User: What is the target, and where does the binder sit?

Expert: The target is a phage repressor protein from Veillonella, possibly just one domain of it. The binder is a nanobody modelled against a patch of helices and adjoining loops. All structures and binding outcomes here are computed predictions, not measurements.

User: Here is the target: MDVQALKAKILSCGYNIVEFSDRVGIDRSTFYRRLDKDGNNFTIEEALRIKAVLSLTDSEAYSIFLSK

And the starting nanobody, numbered sequentially rather than by an antibody scheme: QVQLQESGGGLVQAGGSLRLSCAASGHTLSIVVTGWFRQAPGKEREFVGAILSFSGRTSYADSVKDRFTISRDNAKNTVYLEMNNLKPEDTAVYYCAAIKGGRGSDSDESDYAYWGQGTQVTVSS

Co-folded model of the target and the binder:
């Protein structure tokens, strides 16, 4: 997945990581570990929550999570 | 789109309890925050409390803290407002509302995109 695009979208929506992790219901240390692993360890459920919280379109979600 | 419907309002004596329900339908997976607001006659609508869809974290206005509890039943797509130790000043129309995503303040009504029609709560002394 595109970790830099995800980070950029989070920040552009006005979140810091602590606030964002709370909104998606993912523990902060777990969220940081997901990002450090090039985002490859996000579960499908975690990705759907991120899509909902960031209001991603299907195209944006594809670009972030399913492109290489 | 999301539709919200409140229920459970009515007349209750001071010191009593009442539970309101907010049933959500439509694209409910897009709801990231559900909030409760109230409007007394002649007053501006005010924040009561909110619950985050994924973490379950709740927040409350100071005036209702320790008396009101918000909870959620995911199987029914329903959020509850349990009101205890009710006072005449709690008399209002109660609204549930939802944030569909994007960043916003849980207490700022302008950040809520979807609104129920409201349910009347009357607390007699």
């Amino acid at each position: 997945m595109d970790v830099q695009a995800l980070k950029a979208k989070i920040l552009s929506c006005g979140y810091n990581i602590v606030e964002f992790s709370d909104r998606v219901g993912i523990d902060r240390s777990t969220f940081y570990r997901r990002l450090d692993k090039d985002g490859n360890n996000f579960t499908i459920e975690e990705a759907l929550r991120i899509k909902a919280v960031l209001s991603l379109t299907d195209s944006e979600a594809y670009s972030i999570f399913l492109s290489k | 789109q999301v539709q919200l419907q409140e229920s459970g309002g009515g007349l209750v004596q001071a010191g009593g309890s009442l539970r309101l329900s907010c049933a959500a339908s439509g694209h409910t997976l897009s709801i990231v925050v559900t909030g409760w607001f109230r409007q007394a006659p002649g007053k501006e609508r005010e924040f009561v409390g909110a619950i985050l869809s994924f973490s379950g974290r709740t927040s409350y206005a100071d005036s209702v803290k320790d008396r009101f509890t918000i909870s959620r039943d995911n199987a029914k797509n329903t959020v509850y407002l349990e009101m205890n130790n009710l006072k005449p000043e709690d008399t209002a129309v109660y609204y549930c509302a939802a944030i569909k995503g994007g960043r916003g303040s849980d207490s700022d009504e302008s950040d809520y995109a979807y609104w129920g029609q409201g349910t009347q709560v009357t607390v007699s002394s």

How do they meet?

Expert: The nanobody's CDR1 touches target A52 and V53. CDR2 covers those and target D22, R23, V24 and R49, while CDR3 reaches target G14, Y15, E19, R23, V53 and S55. Each step makes replacements in the working design, the best nanobody so far.

User: Give me a call on V32A with G101T: keep, cut, or indifferent? V32 packs against target A52 and V53, while G101 grazes those and target S55.

Expert: Cut; predicted binding worsens. The variant has no reliable placement. Alanine may lose hydrophobic contact, or threonine may crowd the loop.

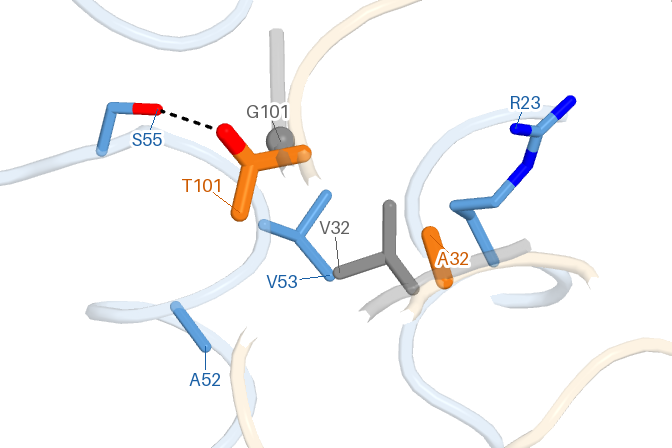
V32A and G101T near target R23, A52, V53 and S55, with old side chains gray, new ones orange and target residues blue. These views use one predicted model apiece and draw its polar contacts as dashes; some don't hold up in repeat predictions, and the text doesn't count them.

User: What is the expected outcome of L52F with F54L? In CDR2, L52 rests on target D22 and R23, and F54 on target R23, V24, R49, A52 and V53.

Expert: Probably greatly diminished binding. The complex becomes uncertain. Both positions stay hydrophobic, so shape and where the ring sits likely matter.

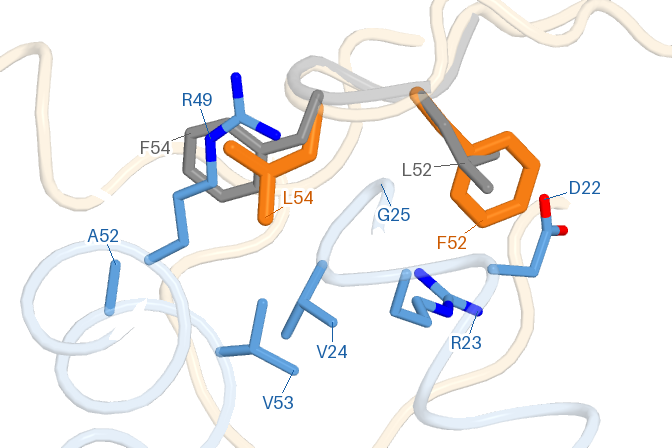
L52F and F54L, overlaid on the earlier pose, near target D22, R23, V24 and V53.

User: Is the R57S, S105D variant a stronger binder than the working design? R57 forms a salt bridge with target D22; S105 has no steady partner.

Expert: Yes, stronger in the prediction, so it becomes the working design. S57 hydrogen-bonds to target D22, and D105 makes no lasting contact. A short polar side chain may fit more easily than a flexible arginine, though either replacement could explain the gain.

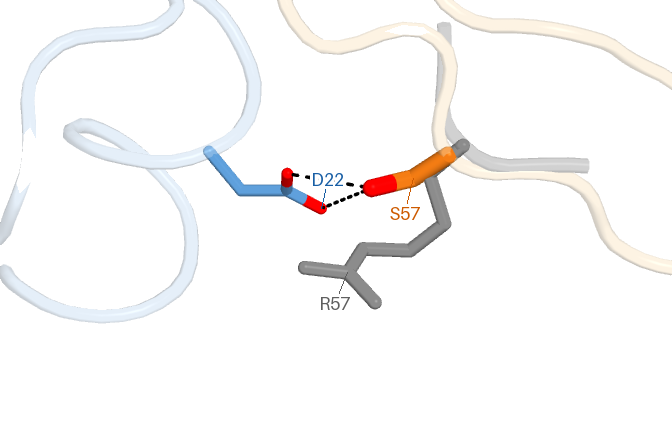
R57S beside target D22.

User: Is it correct that L52V with F54M outperforms the working design? L52 lies against target D22 and R23, and F54 spans the patch around target V24 and V53.

Expert: Incorrect; it is predicted to underperform. V52 keeps target R23 but loses D22, and M54 keeps the phenylalanine's partners except target A52. The nanobody's G102 also loses its hydrogen bond to target S55. The slimmer side chains probably cover the surface less fully.

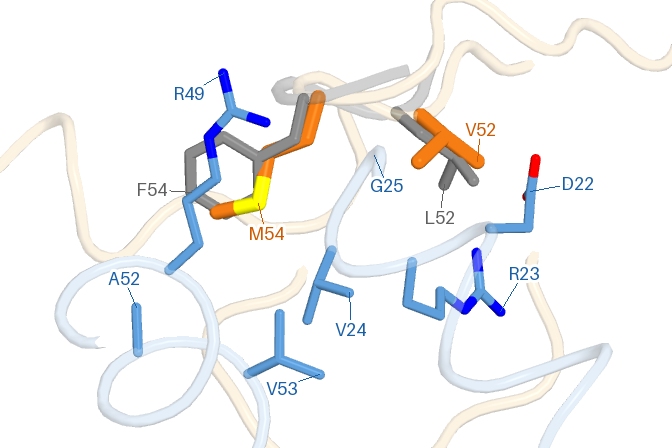
L52V and F54M near target D22, R23, V24, A52 and V53.

User: Is R103I with D106Q predicted to bind more strongly? In CDR3, R103 lies on target G14 and Y15 and pairs with E19, while D106 pairs with target R23.

Expert: No, it appears to bind far more weakly, with no dependable docking. Neither neutral side chain can form a salt bridge, which plausibly leaves CDR3 unanchored.

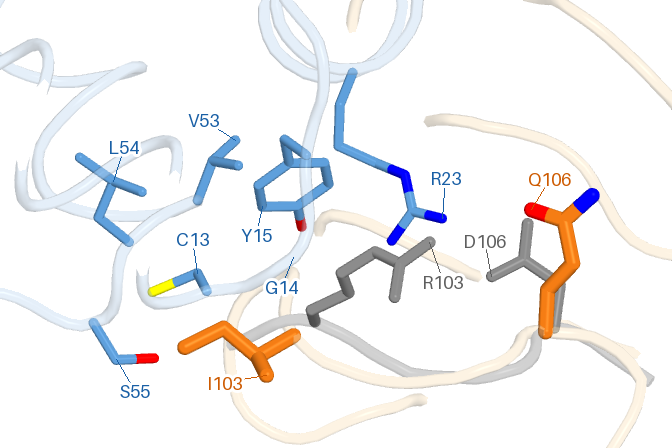
R103I and D106Q near target G14, Y15 and R23.

User: Keep, cut, or indifferent on G102L with R103I? The backbone of G102 hydrogen-bonds to target V53 and S55, and R103 reaches target G14, Y15 and E19.

Expert: Cut; modelled binding worsens sharply, and the placement is unclear. Glycine lets a backbone approach closely, which leucine may prevent, and the arginine's charge is gone too.

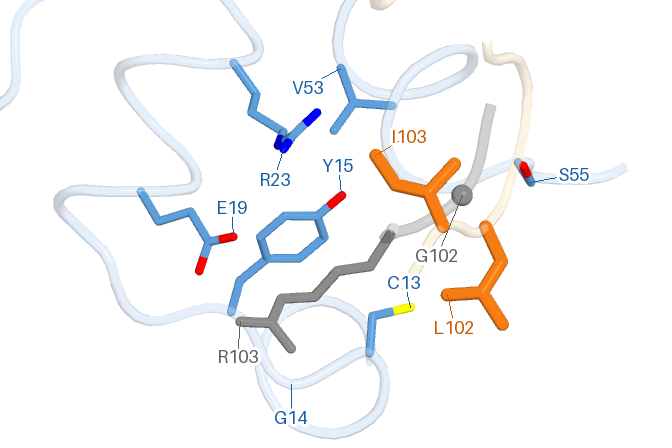
G102L and R103I, overlaid on the earlier pose, near target Y15, E19, V53 and S55.

User: What should I expect from G102D with R103Y, giving up the same glycine against target V53 and arginine against target E19?

Expert: Much weaker predicted binding, again without a trustworthy complex. Aspartate adds bulk and charge at a close backbone contact, and tyrosine presumably cannot stand in for a long, positive side chain.

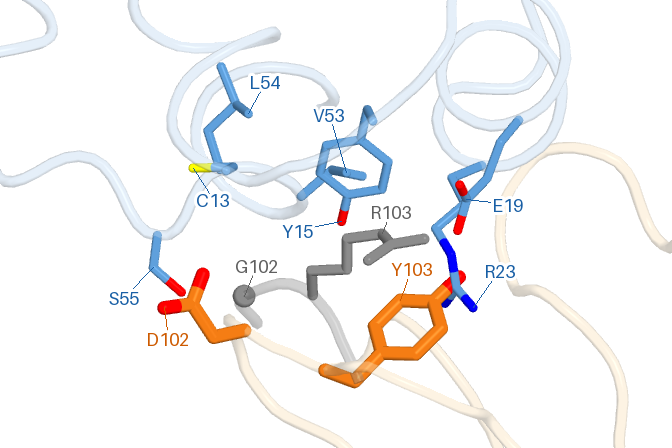
G102D and R103Y, overlaid on the earlier pose, near target Y15, E19, V53 and S55.

User: Does S57D with R103M make a stronger binder? S57 hydrogen-bonds to target D22, and R103 has its salt bridge to target E19.

Expert: No, far weaker by prediction, and the nanobody finds no clear position. D57 may repel target D22, while methionine offers much of arginine's length without its charge or hydrogen-bond donors.

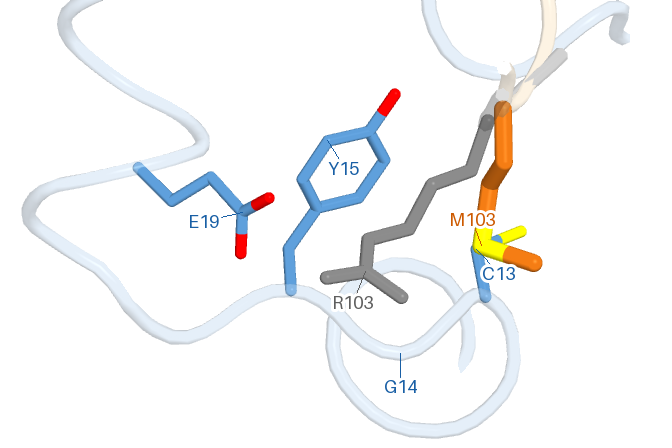
R103M near target C13, G14, Y15 and E19.

User: Would S55L with D106W outperform the working design? The nanobody's S55 hydrogen-bonds to the side chain and backbone of target D22, and D106 pairs with target R23.

Expert: It is predicted to underperform badly, with the arrangement unresolved. Bulky hydrophobic groups replace small polar ones, probably depriving both charged target residues of suitable partners.

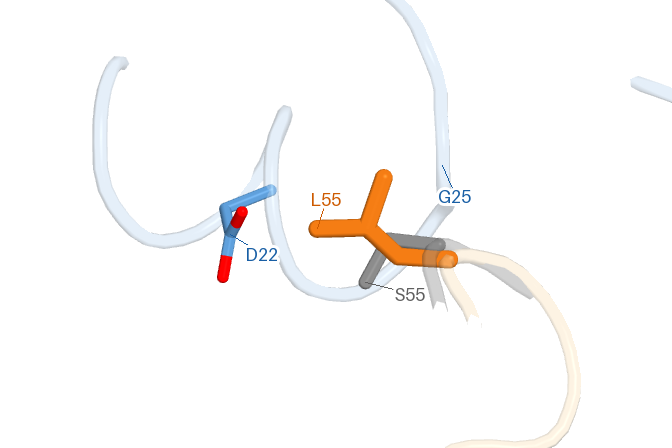
S55L near target D22 and G25.

User: Is G101N with R103W predicted to bind more strongly? G101 brushes target A52, V53 and S55; R103 contacts target G14, Y15 and E19.

Expert: No, it appears much weaker, and no convincing complex emerges. Asparagine may restrict a loop that relies on glycine's flexibility, and tryptophan supplies bulk but no charge.

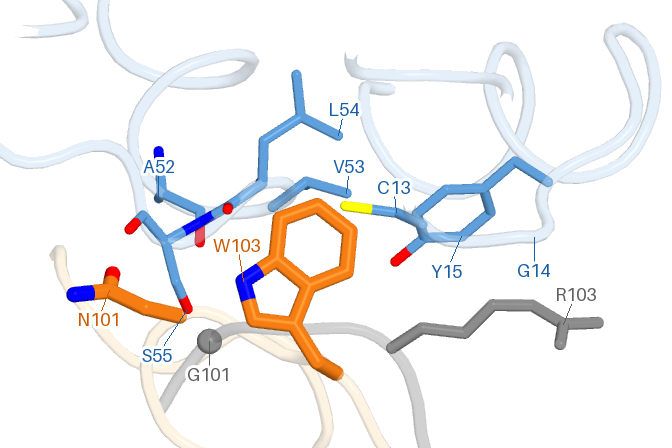
G101N and R103W, overlaid on the earlier pose, near target G14, Y15, V53 and S55.

User: What is your call on V33R with F54E? V33 only skims target R23, while F54 sits on the patch around target V24 and V53.

Expert: Cut; computed binding drops steeply, and the docking is doubtful. Glutamate likely suits that largely nonpolar patch poorly, and R33 could repel target R23.

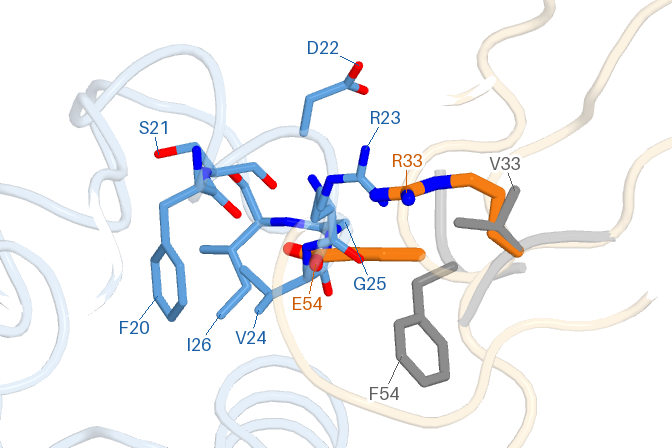
V33R and F54E, overlaid on the earlier pose, near target D22, R23 and V24.

User: What is the expected outcome of I99R with E109P? Both positions are in CDR3, and neither has a steady target contact.

Expert: Probably greatly improved binding, and this becomes the working design. P109 has no lasting partner, and R99 sits near the like charge of target R23. The nanobody's R103 leaves target G14 and Y15 to rest on C13 and hydrogen-bond to the S12 backbone, while G102 loses its bond to target S55. These contacts don't readily explain the gain. The loop may adopt a better shape, perhaps stiffened by proline, but neither replacement is tested alone.

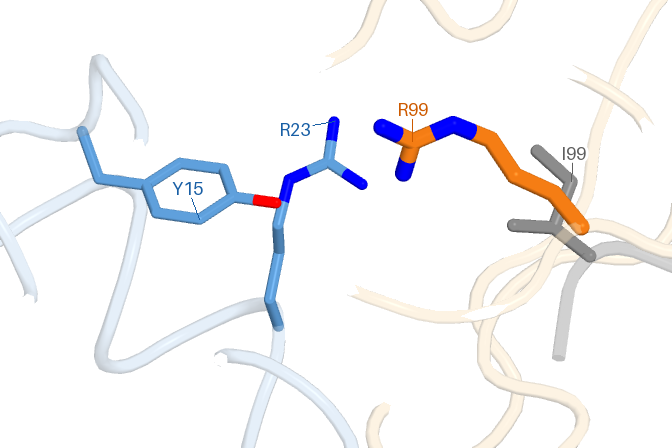
I99R near target Y15 and R23.

User: Is the V33A, S53T variant a stronger binder? V33 lightly touches target R23, and the nanobody's S53 has no regular partner.

Expert: No, about equivalent in the prediction, so the working design stands. Neither new residue holds a target contact, suggesting these positions tolerate modest changes.

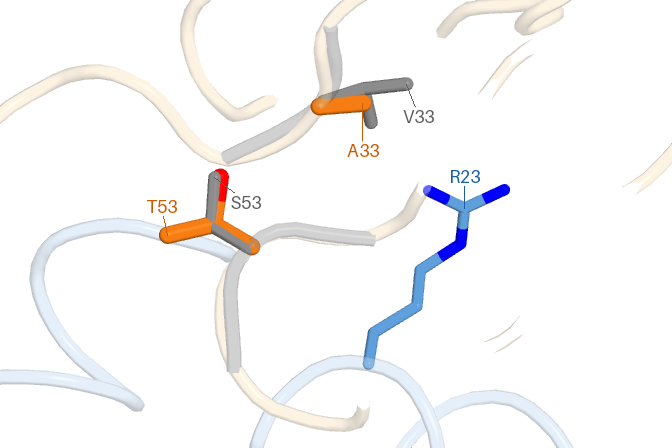
V33A and S53T with target R23.

User: Is it correct that V32M with F54Q outperforms the working design? V32 and F54 both press on target A52 and V53, with F54 also reaching R23, V24 and R49.

Expert: Incorrect; predicted binding is far poorer, with no settled orientation. Polar glutamine is probably a poor substitute for the ring, and methionine may be too long for valine's space.

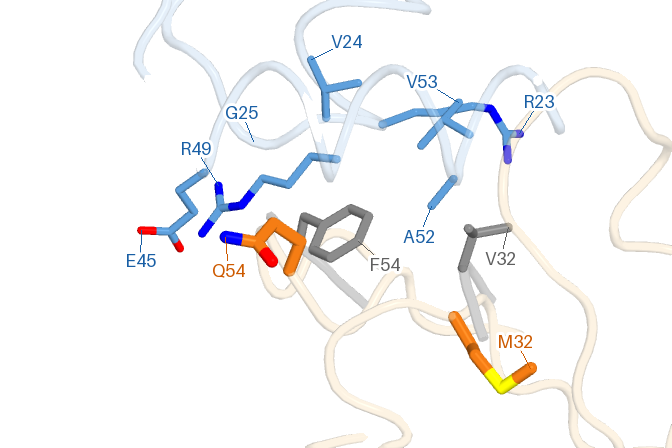
V32M and F54Q, overlaid on the earlier pose, near target V24, R49, A52 and V53.

User: Is V33A with D111S predicted to bind more strongly? V33 has its faint contact with target R23; D111 has no steady one.

Expert: No, it appears comparable, and neither replacement is kept. A33 and S111 make no consistent target contact, so both positions seem peripheral.

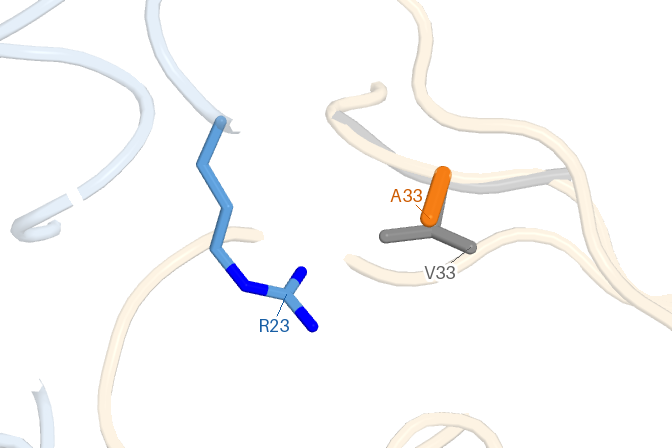
V33A with target R23.

User: Keep, cut, or indifferent on S55M with R103L? The nanobody's S55 hydrogen-bonds to target D22, and R103 now engages target S12 and C13.

Expert: Cut; predicted binding falls markedly, and the model cannot place the nanobody reliably. Neither new side chain donates hydrogen bonds, which likely loosens both CDR2 and CDR3.

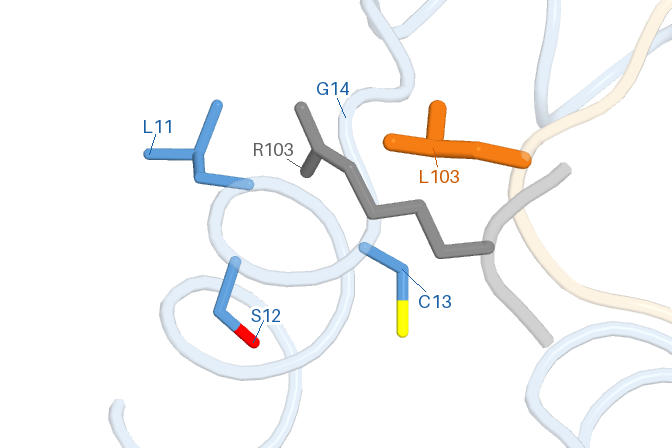
R103L near target L11, S12, C13 and G14.

User: Which design comes out best?

Expert: The one carrying R57S, I99R, S105D and E109P. Its predicted binding is far better than the start's, with moderate confidence in the interface.

Its sequence is: QVQLQESGGGLVQAGGSLRLSCAASGHTLSIVVTGWFRQAPGKEREFVGAILSFSGSTSYADSVKDRFTISRDNAKNTVYLEMNNLKPEDTAVYYCAARKGGRGDDSDPSDYAYWGQGTQVTVSS

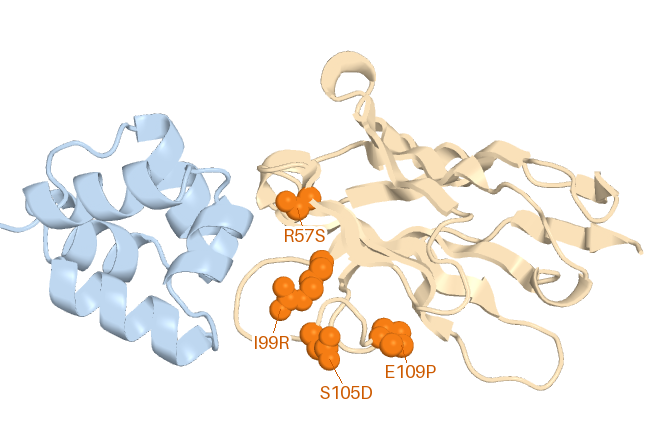
The final complex, with the target pale blue, the nanobody pale orange and side chains that differ from the start as orange spheres.

User: So what does this target want from a binder?

Expert: Replacements come in pairs, so individual preferences are inferences. The predictions favor aromatic F54 on the patch around target V24, A52 and V53, flanked by aliphatic V32 and L52. Target D22 suits small hydrogen-bond donors, the nanobody's S55 and S57, and target R23 suits acidic D106.

In CDR3, they favor glycines at 101 and 102, letting the backbone meet target V53, and arginine at 103 for target S12 and C13. R99 with P109 is worth keeping together, as is S57 with D105. Nanobody positions 33, 53 and 111 tolerate small changes without predicted gain.

The predictions argue against losing the ring at 54, adding side chains to those glycines, putting an acid beside target D22, or trading the polar contacts at nanobody positions 55, 103 and 106 for hydrophobic bulk.